# Minibinder design against ribosomal protein uS17

The target is the bacterial small ribosomal subunit protein uS17.

Target sequence: MEKATHKRRFEGIVVSTKMQKTVVVRVDRVKVHPKYGKRFTVSKNYKAHDETGMCHEKDRVLIEETRPISRDKRWRVISVLTQQKD

Starting minibinder sequence: GEPMMDPADVLLSFMRYEDLVIAGELTEGDRARLSERIDEFERYLAAGRIEPTQEEAEVLEYLVRELKRVLQ

This is the structural model for those sequences.
């Protein structure tokens, strides 16, 4: 069964570009806890393939779920949304 | 052994679907994908292959309830 049309997409910030054609993207979300009314924060780092090598640290990027490129890499960068120069 | 499902990944995924609902941008394809993700999550939970903290479990329970209502 082919699942390619059911790909998840996340927006995140590049936190590492130390490996060739691989970036680490941090995805953060804050939600007000439905029961307590406090902030509930979820964060996860994803390894994503950067075919073009155009990502830099602190760039805001869109990553998409893909077939495994390697054992630990199941995501790819599909666009750079905002380049940060800080 | 089967891999464990990461609660953070599930939470982030369901929060994205919630965003699409709020924006009025949930497509028919999104509805199908969401249904599959909920089924997968519930199977993993029943099998003990996801171990959320108490706080994570409470948020997941809320999100699943709300998203199922949308899928009706």
């Amino acid at each position: 069964m082919e699942k390619a049309t059911h790909k998840r997409r996340f927006e995140g910030i590049v936190v590492s570009t130390k490996m060739q054609k691989t970036v680490v993207v941090r995805v953060d979300r804050v939600k007000v806890h439905p029961k307590y009314g406090k902030r509930f924060t979820v964060s996860k780092n994803y390894k994503a393939h950067d075919e073009t090598g155009m990502c830099h640290e602190k760039d805001r990027v869109l990553i998409e779920e893909t077939r495994p490129i390697s054992r630990d890499k199941r995501w790819r960068v599909i666009s750079v949304l905002t380049q940060q120069k800080d | 052994g089967e891999p464990m499902m990461d609660p953070a990944d599930v939470l982030l995924s369901f929060m994205r679907y919630e965003d699409l609902v709020i924006a009025g941008e949930l497509t028919e394809g999104d509805r199908a994908r969401l249904s599959e993700r909920i089924d997968e999550f519930e199977r993993y939970l029943a099998a003990g292959r996801i171990e959320p903290t108490q706080e994570e479990a409470e948020v997941l329970e809320y999100l699943v309830r709300e998203l199922k209502r949308v899928l009706q």

All structures and outcomes here come from computational prediction, and none has been measured.

## Polar contacts of helix 1 and charges on the other helices

Step 1 makes the change E18Y in binder helix 1, where the glutamate forms a salt bridge with target K31. Predicted affinity declines from that of the starting design, which remains the template (the best design so far, on which each step builds). The variant cannot be placed reliably on the target. A neutral ring probably cannot replace the charge pair.

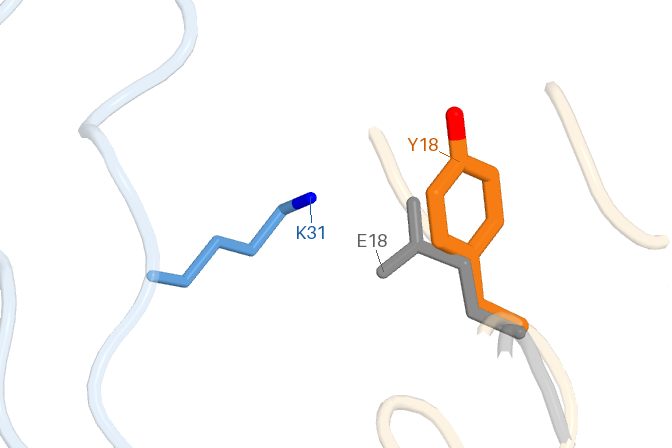
E18Y overlaid on the template's pose near target K31, with the old side chain gray, the new one orange and the target blue. Here and below, any dashes link polar atoms that lie close in one sampled model; the discussion ignores those that don't recur across predictions.

Step 2 combines D9Y and E58V. Binder D9, in helix 1, lies against target K44 and hydrogen-bonds to target Y46, while E58, in helix 3, grazes target H33 and Y36. The variant loses to the template on predicted affinity. Its position is uncertain, and although losing the hydrogen bond is a plausible cause, either change could be responsible.

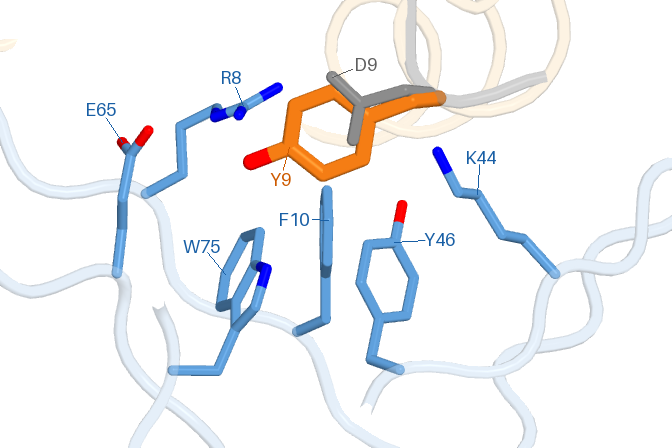
D9Y overlaid on the template's pose, with target R8, F10, K44 and Y46.

Step 3 pairs D9I with R37M, replacing the same aspartate and a helix 2 arginine that rests against the like-charged target R8. Predicted affinity goes down, and no dependable pose emerges. Any relief from charge repulsion appears too small to offset what the pair costs.

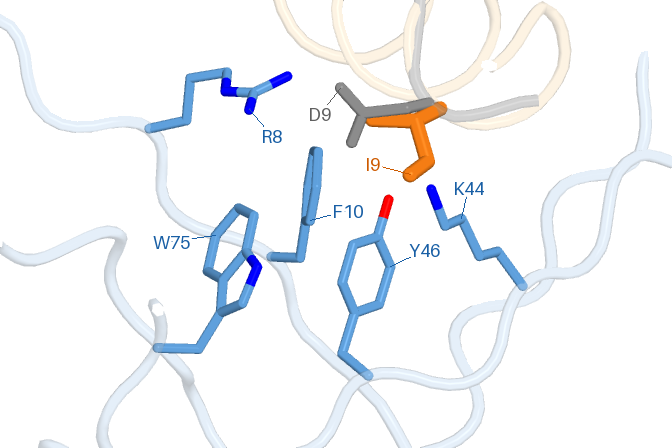
D9I overlaid on the template's pose, with target R8, F10, K44 and Y46.

Step 4 tries R37M with D19E, which lengthens the helix 1 acid that forms a salt bridge with target R29. The pair is predicted to destabilize binding. The complex is too uncertain to show why, and R37M, never tried alone, cannot be assigned the blame.

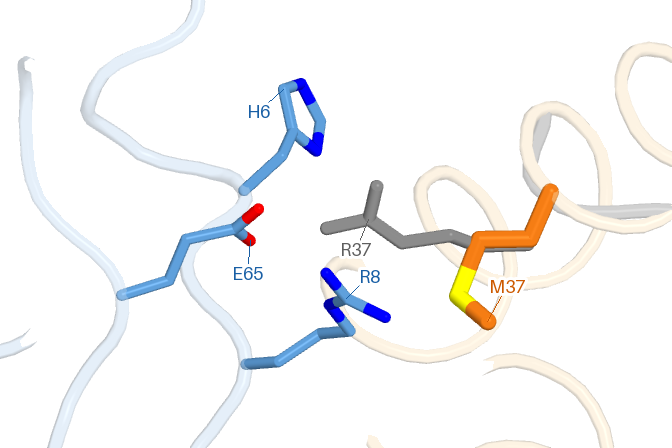
R37M overlaid on the template's pose, with target H6, R8 and E65.

Step 5 makes E58D alone, shortening the binder acid that brushes target H33 and Y36. The predicted outcome is a gain of affinity, and E58D enters the template. D58 has no persistent target contact. Elsewhere, binder T27 gains a hydrogen bond to the backbone of target A4, and binder D30 gains one to target H6. These may help, but the contacts do not explain how the change produces them.

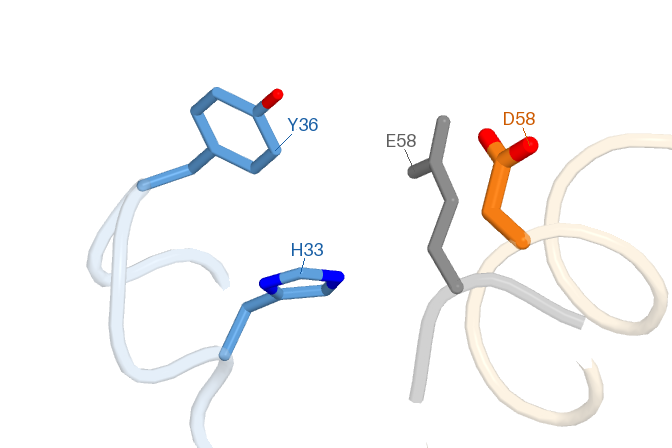
E58D with target H33 and Y36.

## Around target R8, K44 and the N-terminal loop

Step 6 combines S13Q and L63F. Binder S13, in helix 1, touches target R8, and L63, in helix 3, touches target K31. Predicted affinity declines sharply from the template's, and the binder has no clear placement. A phenyl ring might crowd the space beside K31, but its effect cannot be separated from that of the glutamine.

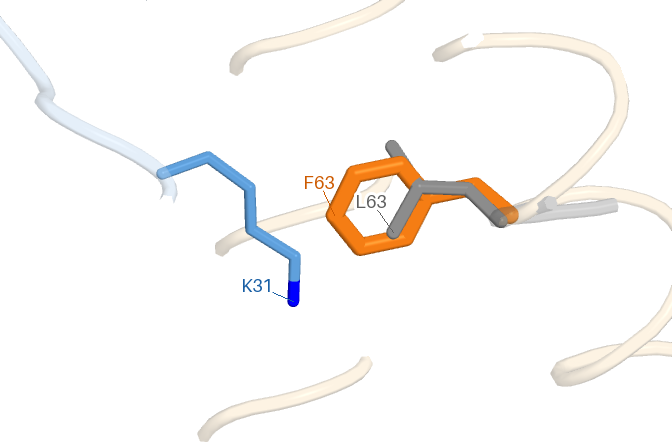
L63F overlaid on the template's pose, with target K31.

Step 7 tests D9I by itself. In this template, binder D9 forms a salt bridge with target R8 in addition to its contacts with K44 and Y46. The variant loses heavily on predicted affinity and yields no trustworthy pose. Isoleucine's branched, nonpolar side chain can supply neither the charge nor the hydrogen bond, which likely accounts for the loss.

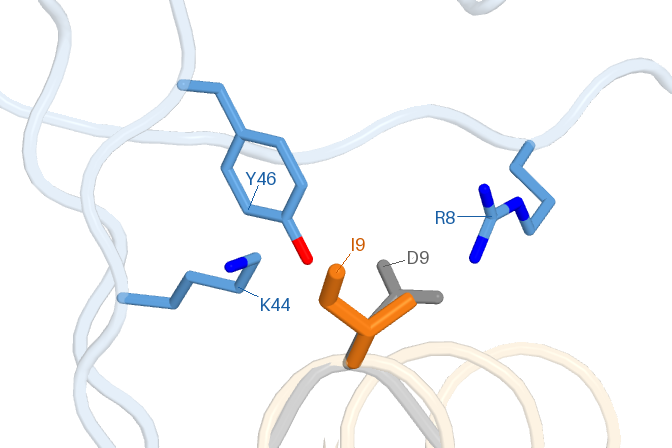
D9I overlaid on the template's pose, with target R8, K44 and Y46.

Step 8 makes S13E and L20W in helix 1, where the serine touches target R8 and the leucine touches target H6. Predicted affinity goes up, and both changes join E58D in the template.

Binder E13 stays against target R8, while W20 spreads across target H6, K7 and R8. Binder R16 now touches target F10 but also nears the positive target R29. Binder D9 loses its salt bridge to target R8, and binder R37 loses both its like-charge approach to that arginine and a salt bridge to target E65. A broad ring on the loop and an acid beside an arginine could both contribute.

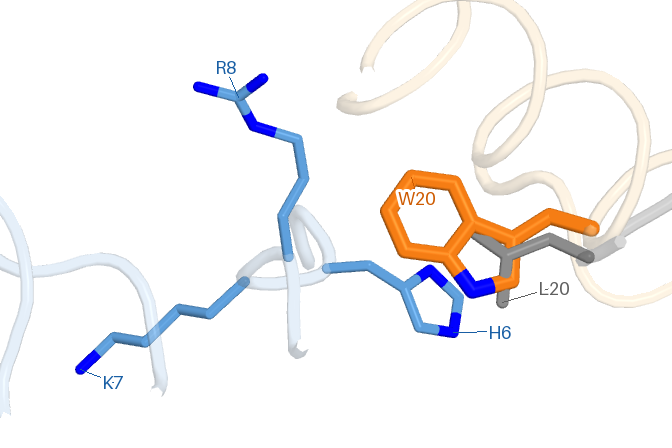
L20W with target H6, K7 and R8.

Step 9 makes D9E, adding one methylene to the binder acid that contacts target K44 and Y46. The change is predicted to destabilize binding. E9 still touches K44, but the hydrogen bond to Y46 disappears, as does the contact between binder A8 and target K44. With the charge unchanged, this suggests that aspartate's shorter reach matters.

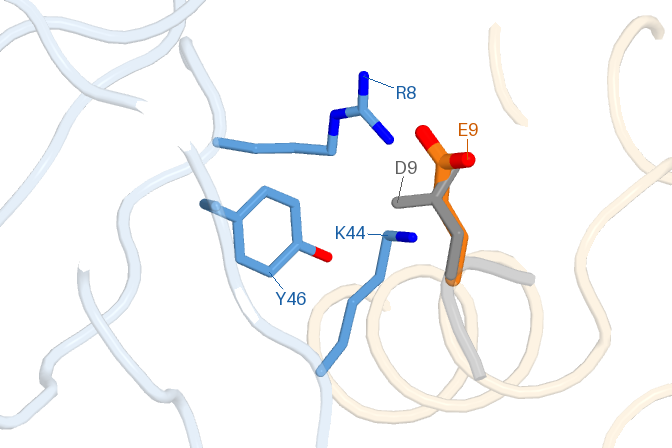
D9E with target R8, K44 and Y46.

Step 10 combines D9G and T27I. Binder D9 hydrogen-bonds to target Y46, and T27, in a binder loop, does so to the backbone of target A4. The prediction is a large loss of affinity, with no well-defined pose. Neither new residue has a side chain capable of these bonds, and glycine may also loosen helix 1, so both could contribute.

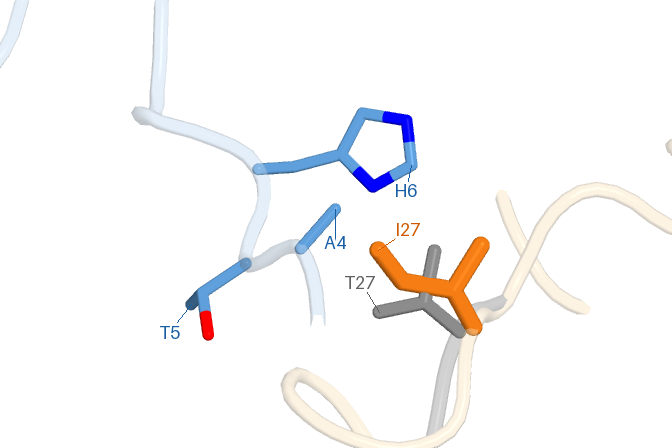
T27I overlaid on the template's pose, with target A4, T5 and H6.

## The middle of helix 1

Step 11 makes L12Y. The binder leucine nests among target F10, V27, R29, V42 and Y46, all on strands. Predicted affinity falls far below the template's, and the variant's contacts cannot be read reliably. The site probably lacks room for a long, rigid ring tipped with a hydroxyl.

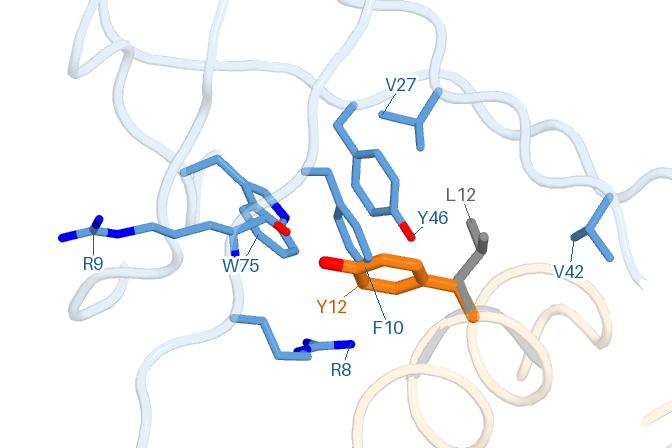
L12Y overlaid on the template's pose, with target F10, V27, V42 and Y46.

Step 12 makes M15Y one turn along the helix, where methionine lies against target R29, K31, F40 and V42. The variant loses to the template by a wide margin in predicted affinity, and its placement is unresolved. Flexible methionine can presumably fit between these side chains in a way that tyrosine cannot.

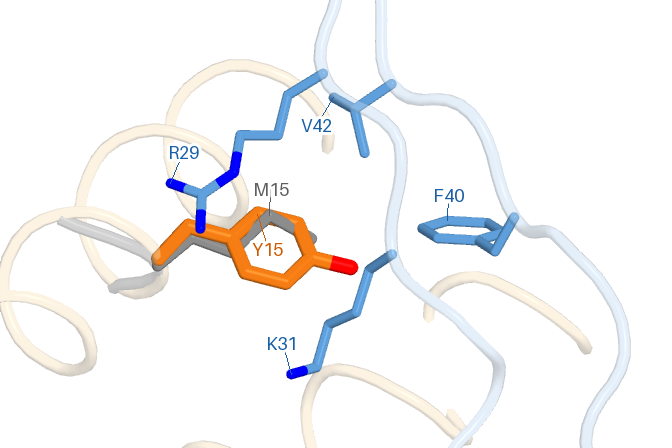
M15Y overlaid on the template's pose, with target R29, K31, F40 and V42.

Step 13 makes R16W, replacing a binder arginine that touches target F10 and sits near the like charge of target R29. Predicted affinity rises, and R16W is carried into the template.

W16 keeps the contact with target F10 and adds H6, K7 and R8. Binder R33 gains a hydrogen bond to the backbone of target H6, while binder W20 gives up target R8. The likely benefit is twofold: a repulsive charge is gone, and a wide ring spans the target's strand and N-terminal loop.

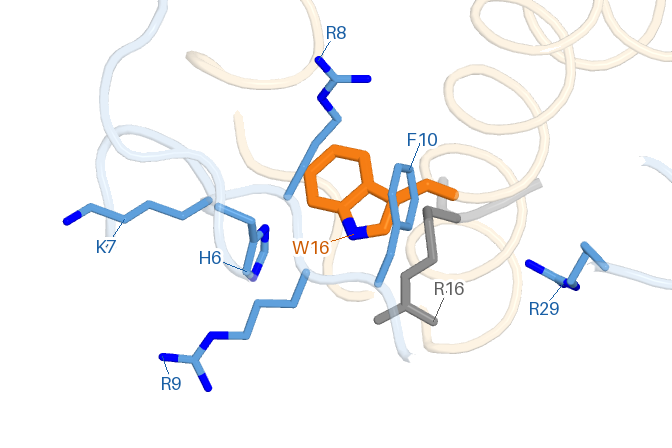
R16W with target H6, K7, R8, F10 and R29.

## Along the target strands: R29, F40 and Y46

Step 14 pairs D19L with E55P. Binder D19 forms the salt bridge with target R29, and E55, in helix 3, leans on target F40. Together they are predicted to destabilize binding. Both new residues still touch the same partners, but L19 offers R29 no opposite charge. The missing salt bridge is a likely cause, though proline may also affect helix 3.

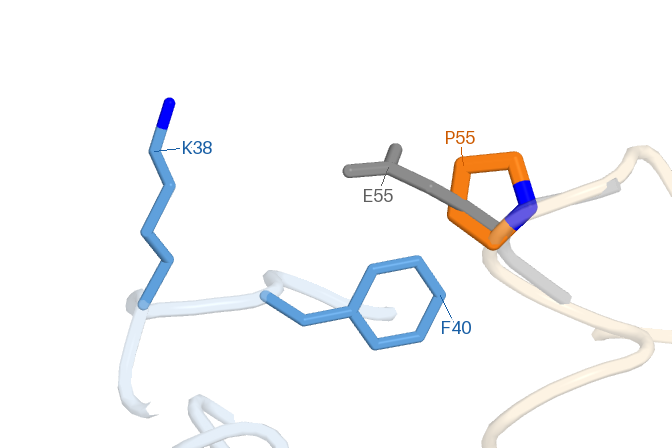
E55P with target K38 and F40.

Step 15 combines L12F and D19S, changing the binder leucine seated among target F10, V27, R29, V42 and Y46 and the aspartate paired with R29. The predicted outcome is a large loss of affinity.

F12 keeps the leucine's partners and adds target S43, and S19 hydrogen-bonds to target R29. Binder D9 gains a salt bridge to target K44, and binder W16 gains packing and a backbone hydrogen bond with target R9. However, binder E13 loses its packing and salt bridge with target R8, and binder M15 leaves target F40. The larger ring may shift the helix while serine weakens the hold on R29. New contacts evidently need not mean a better fit.

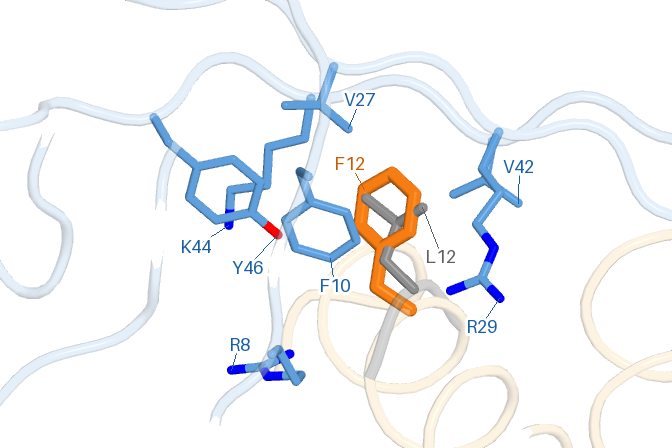
L12F with target F10, V27, R29, V42 and Y46.

Step 16 makes D9F at the binder aspartate that touches target K44 and hydrogen-bonds to Y46. Predicted affinity declines steeply from the template's. F9 lies against target R8 and K44 but has no bond to Y46. As with the other replacements here, the loss of a short polar anchor seems the best explanation.

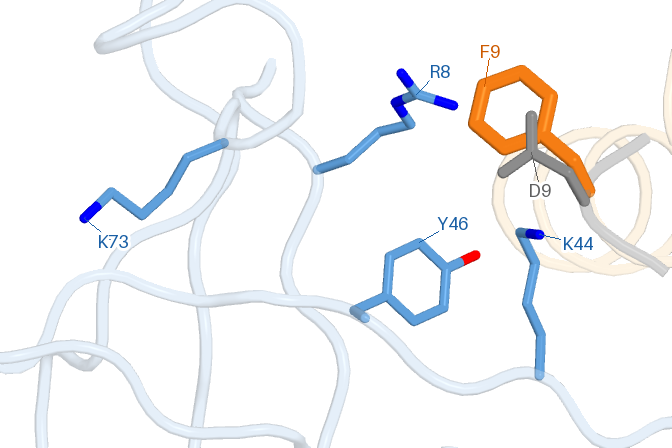
D9F with target R8, K44, Y46 and K73.

## The whole interface

The best design is the template from step 13, carrying S13E, R16W, L20W and E58D. It is predicted to bind far better than the starting design, and its interface is modelled with confidence.

Final sequence: GEPMMDPADVLLEFMWYEDWVIAGELTEGDRARLSERIDEFERYLAAGRIEPTQEEADVLEYLVRELKRVLQ

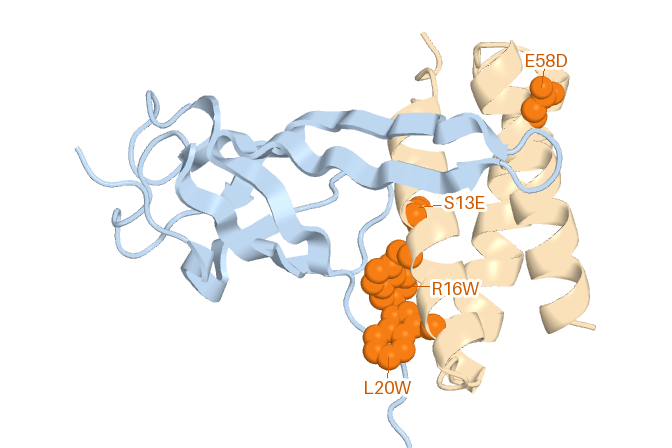
The final complex, with the target pale blue, the binder pale orange and the side chains that differ from the start as orange spheres.

The predictions favor a binder helix with medium-sized nonpolar side chains on the target's strands: L12 among target F10, V27, V42 and Y46, and L11 and M15 against target F40 and V42. Binder helix 3 adds packing, with E55, E56 and V59 on target F40, and Y62 on target K31 and P34.

Around that core they favor acids facing the target's basic residues. Binder D6, E13, E18 and D19 pair with target K44, R8, K31 and R29, respectively, and binder position 9 does best as an aspartate hydrogen-bonded to target Y46. Bulk is favored at the target's N-terminal loop, where binder W16 helps on its own and W20 is supported only together with E13. Binder T27, G29, D30 and R33 hold the same loop through hydrogen bonds. Aspartate is preferred over glutamate at binder position 58, for reasons that remain unclear.

On the binder, the predictions argue against replacing D9, putting aromatic rings at positions 12 and 15, and keeping arginine at position 16. They also disfavor giving up the salt bridge at position 18 and, on the evidence of paired changes only, the one at position 19.